The target is a bacterial acylphosphatase, a small enzyme that hydrolyzes acyl phosphates. The site addressed by the binder, a nanobody, consists of hydrophobic loop residues beside a helix bearing charged side chains.

Target sequence: MNERLEATVSGRVQLVMYRDFVQRKASGLKLTGFVKNIPDGTVRVVAEGSRESLERLLARLHKGSLLSKVDTVSPSWHPATGEFMKFVIAYE

Starting nanobody: QLQLVESGGGLVQAGGSMRLSCAASGSGSSNIAGWHRQAPGKQRELVAAIANGEAEYDDSVKGRFTISRDNTKNTVYLQMNSLKVEDTAVYYCARELRRNNNGIYWGQGTQVTVSS

This is the structural model for those sequences.
């Protein structure tokens, strides 16, 4: 049964390779969706897959990558839509 | 457009040293430069990063690897000492730019093989 995680991440999370970090972790967990820099300085993550894999991704979002500093992760949970084929970095 | 070219990889005995170089050409400058590696059967991982003179390292390489940047040559280096067989991987440099739609740019990679 697939679920959907939507999260907003704040902190020093742009221009520190954080989106690449998220894409690699999400893809390794066989999740689909996207990660995107938002003009207000936050990072948006939308991921679909098993609840177990989504919880693991959420833990990795809190941990962050080298030179990132994660202040908050604001998650919300939804039914999966099935709209994604893979996990990508979105630029729009 | 930023282009990145890695060099310096090869075969080395465990306990040895190797220095990787990443030369950047084209337009744009970046706030961060990083070295990633991808071992056989594993995902690519960031092992060293440098921004504004500050460097951070993954725990698996801390104390053994040093990242540095020479802005006059637009080149980023990874000095690797006390190499272990576990360090065997393709090493990629990467940069993230605020311009060009916040793009992430990758080199083509250089193989590092550590034999016991």
């Amino acid at each position: 049964m697939n679920e959907r995680l939507e999260a907003t991440v704040s902190g020093r999370v742009q221009l520190v390779m954080y989106r690449d970090f998220v894409q690699r972790k999400a893809s390794g967990l066989k999740l689909t969706g996207f990660v995107k820099n938002i003009p207000d300085g936050t990072v948006r993550v939308v991921a679909e897959g098993s609840r177990e894999s989504l919880e693991r991704l959420l833990a990795r979002l809190h941990k962050g990558s080298l030179l990132s500093k994660v202040d908050t992760v604001s998650p919300s949970w939804h039914p999966a839509t099935g709209e994604f084929m893979k996990f990508v970095i979105a630029y729009e | 457009q930023l282009q990145l070219v890695e060099s310096g990889g090869g075969l080395v005995q465990a306990g040895g040293s190797m220095r990787l170089s990443c030369a950047a050409s084209g337009s744009g400058s970046s706030n961060i430069a990083g070295w990633h590696r991808q071992a056989p059967g594993k995902q690519r991982e960031l092992v060293a990063a440098i921004a504004n003179g500050e460097a951070e390292y993954d725990d698996s390489v801390k104390g053994r690897f040093t990242i540095s940047r020479d802005n006059t040559k637009n080149t980023v280096y990874l000095q690797m000492n006390s190499l272990k067989v576990e360090d065997t991987a393709v090493y990629y440099c990467a940069r993230e730019l605020r311009r060009n739609n916040n793009g992430i740019y990758w080199g083509q990679g250089t193989q590092v093989t550590v034999s016991s």

All structures were modeled, and all binding outcomes were predicted from them rather than measured. Numbering is sequential along each chain and follows no antibody scheme.

In the starting model, the nanobody's CDR1 and CDR3 met the target stretch from Leu15 to Arg19, while CDR2 lay against target Leu66 and Leu67. Every change was made in the nanobody, and each mutant was compared with the parent sequence, the best design up to that point.

## Mutant 1

With Leu97Gly + Asn101Gly, computed binding went down sharply. These CDR3 residues had only grazed target Leu15 and Tyr91, respectively, yet the mutant could not be placed reliably on the target. Two added glycines may have made the loop too flexible.

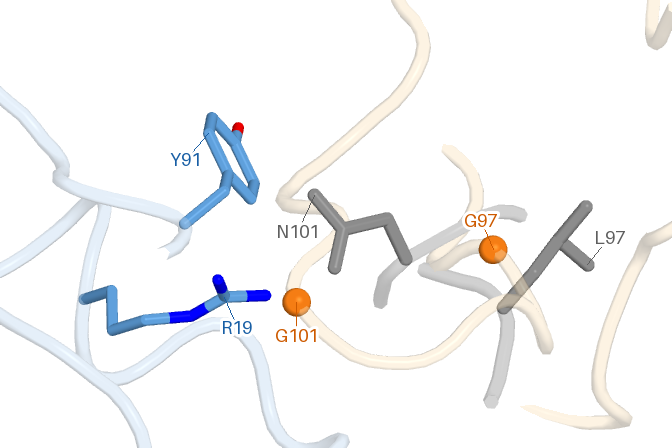
Leu97Gly + Asn101Gly is laid onto the parent's pose near target Arg19 and Tyr91, with old side chains gray, new ones orange and target residues blue. Throughout, dashed lines are the polar contacts of just the one model drawn; the text counts only contacts that most of the models share.

## Mutant 2

Asp58Tyr + Ile104Leu came out far behind in the prediction. Asp58 in CDR2 had brushed target Leu66, and Ile104 in CDR3 had rested against target Met17. No dependable complex emerged, so the contacts could not show which change was responsible.

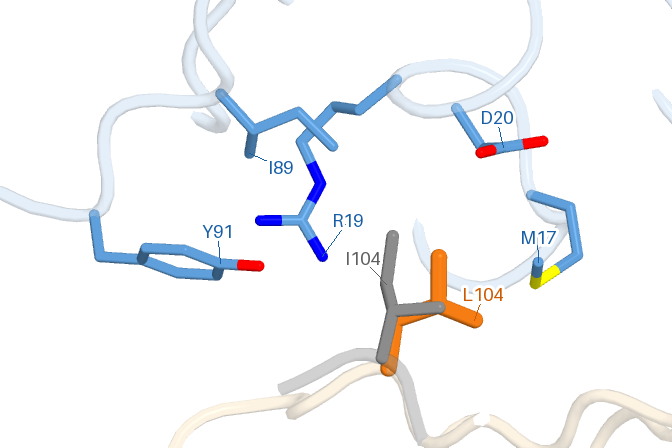
Ile104Leu is overlaid on the parent's pose near target Met17, Arg19 and Asp20.

## Mutant 3

Ile32Met + Glu96Asp left predicted affinity about level. In CDR1, Met32 kept isoleucine's contacts with target Val16 and Met17 but not Leu67. In CDR3, Asp96 retained the salt bridge to target Arg19 and hydrogen-bonded to the backbone of Val16 and Met17, where glutamate had bonded to Leu15 and Met17. Although nanobody Asn102 lost its bond to Arg19, the shorter acid apparently did much the same job.

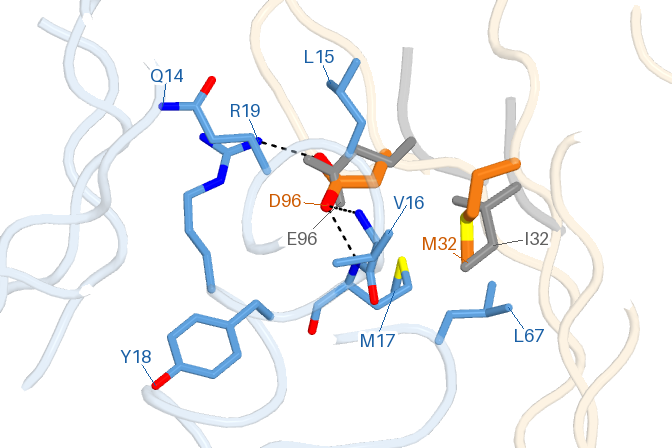
Ile32Met + Glu96Asp is shown with target Leu15, Val16, Met17 and Arg19.

## Mutant 4

After Asn31Tyr + Glu56Ala, computed binding was essentially unchanged. Position 31 in CDR1 lost contact with target Leu15. Ala56 in CDR2 still lay against target Leu66 and Leu67, without glutamate's hydrogen bond to the Leu67 backbone, and nanobody Ile104 and Trp106 lost their packing against target Met17. The hydrogen bond thus seemed dispensable.

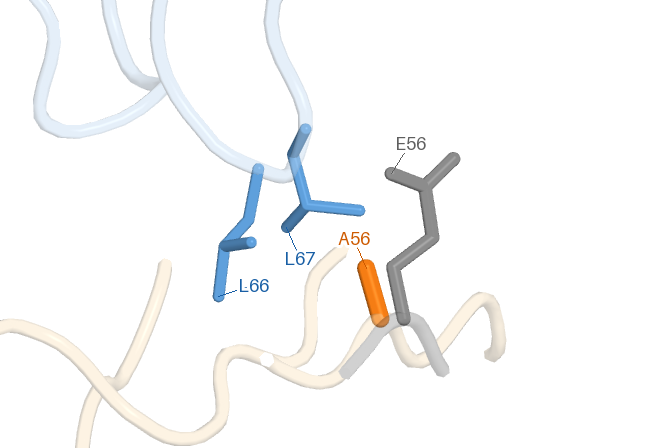
Glu56Ala is shown beside target Leu66 and Leu67.

## Mutant 5

Ile50Val + Glu96Gly was computed to be strongly unfavorable, and its position on the target was uncertain. Ile50 in CDR2 had scarcely reached target Leu67, whereas Glu96 had engaged both the target backbone and Arg19. Losing that carboxylate was the likelier cause, though neither change was tested alone.

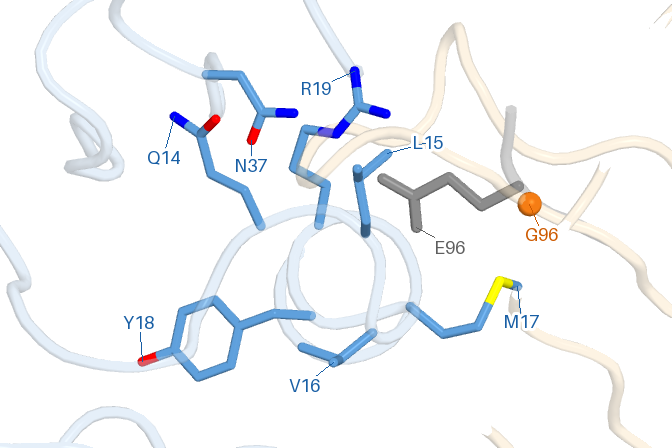
Glu96Gly is laid onto the parent's pose near target Leu15, Met17 and Arg19.

## Mutant 6

With Ala51Arg + Ala55Thr, predicted affinity increased greatly. In CDR2, Ala51 had only skimmed target Leu67, but Arg51 reached target Arg12 and lay against it. Thr55 gained a faint contact with Leu67 where alanine had no steady one. Arginines can stack despite their like charges, which may have helped, but the two changes were not separated. This mutant became the parent sequence.

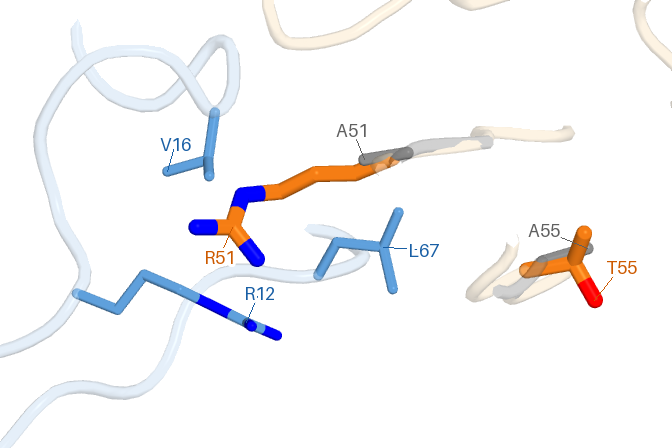
Ala51Arg + Ala55Thr is shown with target Arg12, Val16 and Leu67.

## Mutant 7

For Ile32Trp + Tyr57Trp, computed binding went down steeply, and no reliable complex was found. Ile32 had fitted among target Val16, Met17 and Leu67, while Tyr57 in CDR2 had just reached Leu66. An indole ring may have been too bulky at either position.

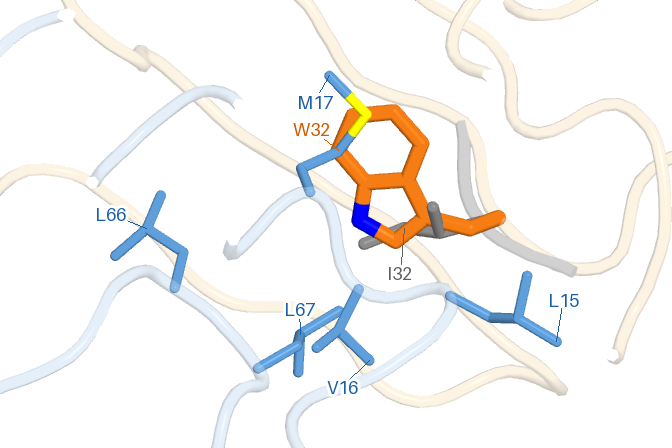
Ile32Trp is overlaid on the parent's pose near target Val16, Met17 and Leu67.

## Mutant 8

Ala33Val + Leu97Ser came out roughly even in the prediction. Position 33 in CDR1 made no lasting target contact with either side chain, and Ser97 grazed target Leu15 as leucine had. Both seemed peripheral to the interface.

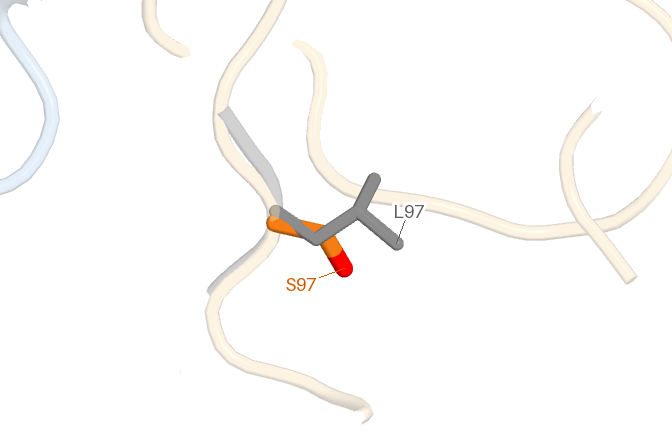
Leu97Ser is shown with no target residue close enough to draw.

## Mutant 9

Glu56Ile + Arg98Leu greatly decreased predicted affinity. Glu56 had contacted target Leu66 and Leu67, and Arg98 in CDR3 had leaned on Leu15, but the mutant had no trustworthy placement. Since alanine had been tolerated at 56, losing glutamate's hydrogen bond was an unlikely explanation by itself.

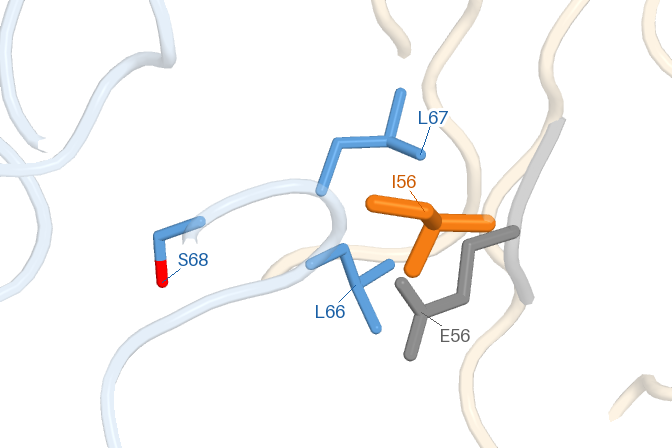
Glu56Ile is laid onto the parent's pose beside target Leu66, Leu67 and Ser68.

## Mutant 10

Asp58Val + Ala94Leu fell far behind in the prediction, with no well-defined binding mode. Asp58 had lain at the fringe of target Leu66, while Ala94, at the base of CDR3, had sat against Met17. Leucine may have crowded that spot, although a cost from replacing Asp58 was also possible.

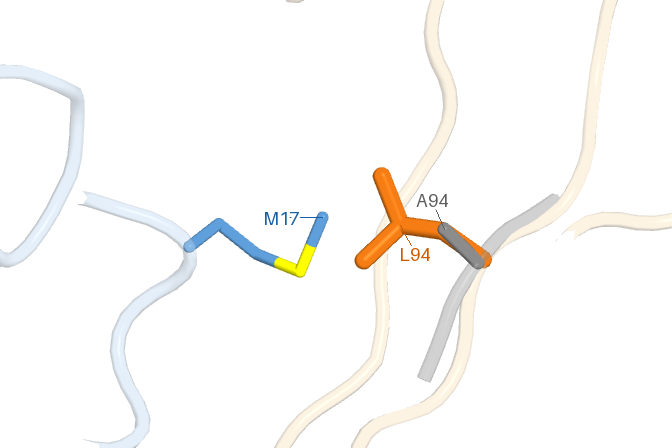
Ala94Leu is overlaid on the parent's pose next to target Met17.

## Mutant 11

With Ile32Met + Glu56Gly + Gly103Pro, computed binding went up. Met32 exchanged target Leu67 for Leu15 while keeping Val16 and Met17. Gly56 gave up the backbone hydrogen bond and only brushed target Leu66 and Leu67, and Pro103, like glycine before it, hardly met target Tyr91.

Elsewhere in CDR3, the Asn101 backbone gained a hydrogen bond to target Arg19, and Asn102 gained one to target Asn37. Proline may have steadied the loop, but no single change could be credited. All three were carried into the new parent sequence.

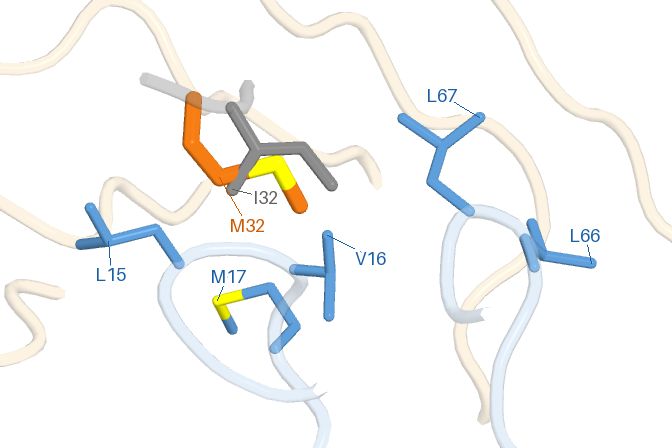
Ile32Met is shown with target Leu15, Val16, Met17 and Leu67.

## Mutant 12

Met32Val + Leu97Ser + Arg98Gly was computed to be about neutral. Val32 held target Leu15 and Met17 but lost Val16, Gly98 gave up most of arginine's contact with Leu15, and Ser97 stayed marginal. Nanobody Asn101 lost its bond to target Arg19, and Ile104 and Trp106 no longer pressed on Met17. A new hydrogen bond from nanobody Arg51 to the target Gln14 backbone may have partly compensated.

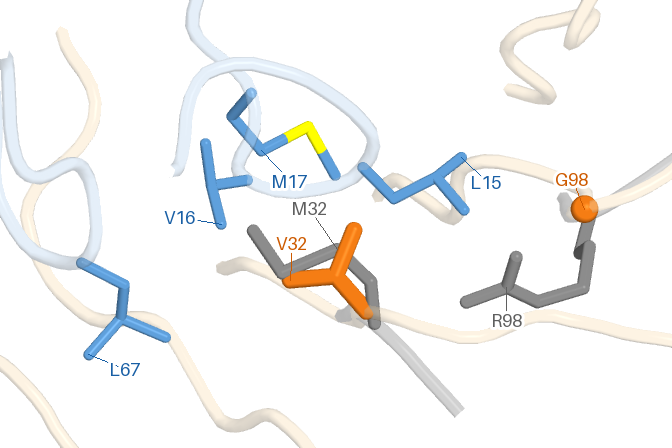
Met32Val + Arg98Gly is shown near target Leu15, Val16 and Met17.

## Mutant 13

After Glu96Ile + Arg98Val + Ile104Ala, predicted affinity decreased sharply. Ile96 touched target Leu15 and Met17 but could form neither glutamate's hydrogen bonds nor its salt bridge. Val98 and Ala104 kept only slight contact with Leu15 and Met17, respectively. New contacts elsewhere, including nanobody Pro103 against target Tyr91, apparently did not offset these losses.

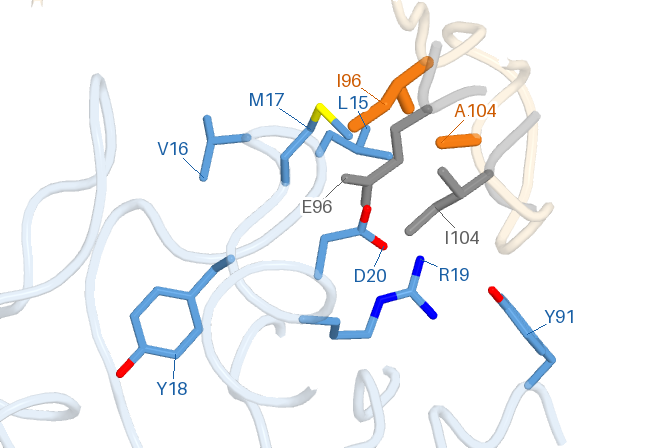
Glu96Ile + Ile104Ala is shown with target Leu15, Met17 and Arg19.

## Mutant 14

Met32Ile + Ala49Tyr + Asp58Tyr was computed to be highly unfavorable. Ile32 kept target Leu15 but lost Val16 and Met17. In CDR2, Tyr49 met target Leu67 as alanine had, and Tyr58 remained at the edge of Leu66. Because isoleucine had served at 32 in earlier parents, the bulky tyrosines were the more plausible cause.

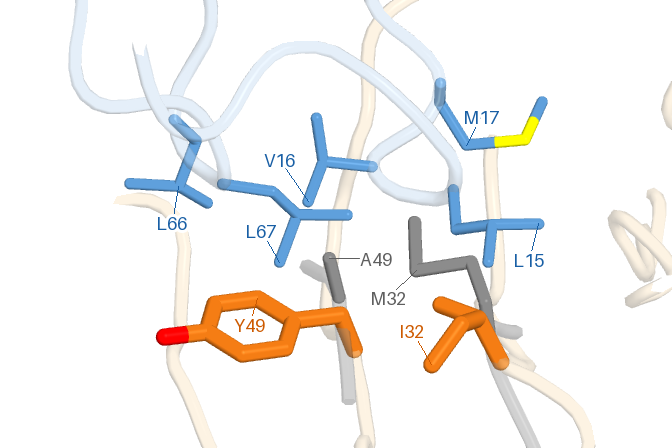
Met32Ile + Ala49Tyr is shown with target Leu15, Val16, Met17 and Leu67.

## Mutant 15

Glu96Arg + Asn102Arg + Ile104Leu sent computed binding far down. Arg96 lost glutamate's contacts and put a positive charge beside target Arg19. Arg102 gave up asparagine's contact with target Leu15 and its hydrogen bonds to Arg19 and Asn37, while Leu104 still met Met17 and also reached Asp20. Repulsion and lost hydrogen bonds around Arg19 probably both contributed.

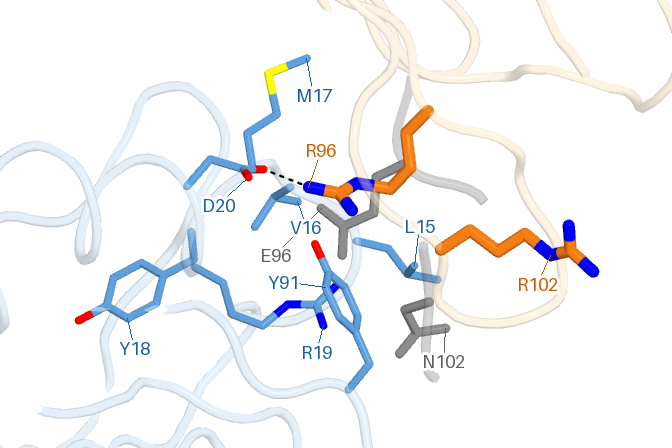
Glu96Arg + Asn102Arg is shown near target Leu15, Arg19 and Tyr91.

## Mutant 16

With Leu97Ser + Asn101Arg, predicted affinity stayed about the same. Position 97 again only grazed target Leu15. Arg101 lost asparagine's hydrogen bond to the target Tyr91 backbone but lay along Tyr91 and Glu92. Its own backbone still bonded to target Arg19, which may explain why a different side chain was tolerated.

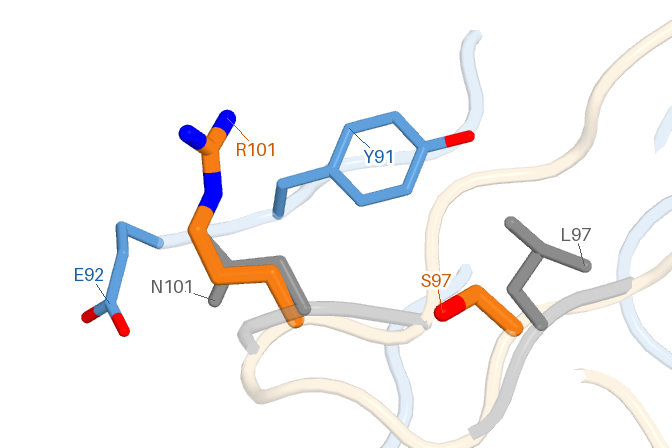
Leu97Ser + Asn101Arg is shown with target Tyr91 and Glu92.

## The resulting design

The best design overall was mutant 11, carrying Ile32Met + Ala51Arg + Ala55Thr + Glu56Gly + Gly103Pro. It came out far ahead of the start in the prediction, with a confidently modeled interface.

Final sequence: QLQLVESGGGLVQAGGSMRLSCAASGSGSSNMAGWHRQAPGKQRELVAAIRNGETGYDDSVKGRFTISRDNTKNTVYLQMNSLKVEDTAVYYCARELRRNNNPIYWGQGTQVTVSS

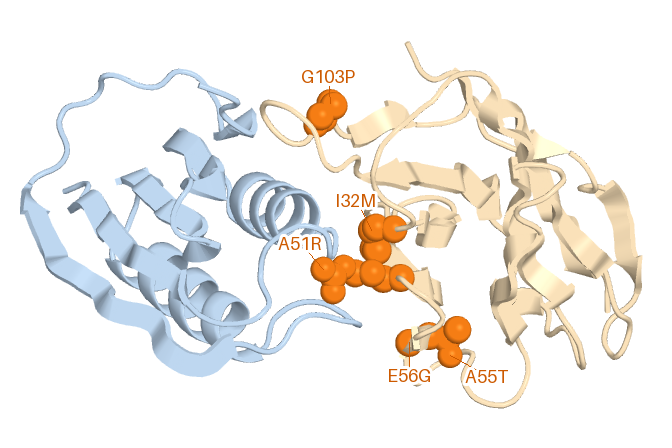
The whole complex is shown with the target pale blue, the nanobody pale orange and side chains that differ from the start as orange spheres.

The predictions favored an acid at nanobody position 96, either glutamate or aspartate, to pair with target Arg19 and accept hydrogen bonds from the neighboring backbone. They also favored a medium-sized hydrophobic residue at 32, against target Leu15 to Met17. In the best design, nanobody Ile104 and Trp106 covered Met17, while Leu46 and Ala49 met target Leu66 and Leu67. Nanobody Asn101 and Asn102 supplied hydrogen bonds to target Arg19, Asn37 and Tyr91.

Arg51 with Thr55 gave the largest computed gain, and in the final model Arg51 bonded to the target Leu15 backbone while nanobody Glu54 paired with target Arg12. Met32, Gly56 and Pro103 were favored as a group.

The predictions disfavored mutants that removed or reversed the charge at 96, put bulky residues at 32, 49 or 94, or placed glycine at both 97 and 101. Ile56 with Leu98 also fell behind, as did every mutant replacing Asp58 or Ile104. Because the changes always came in combination, these cautions about individual positions remain inferences.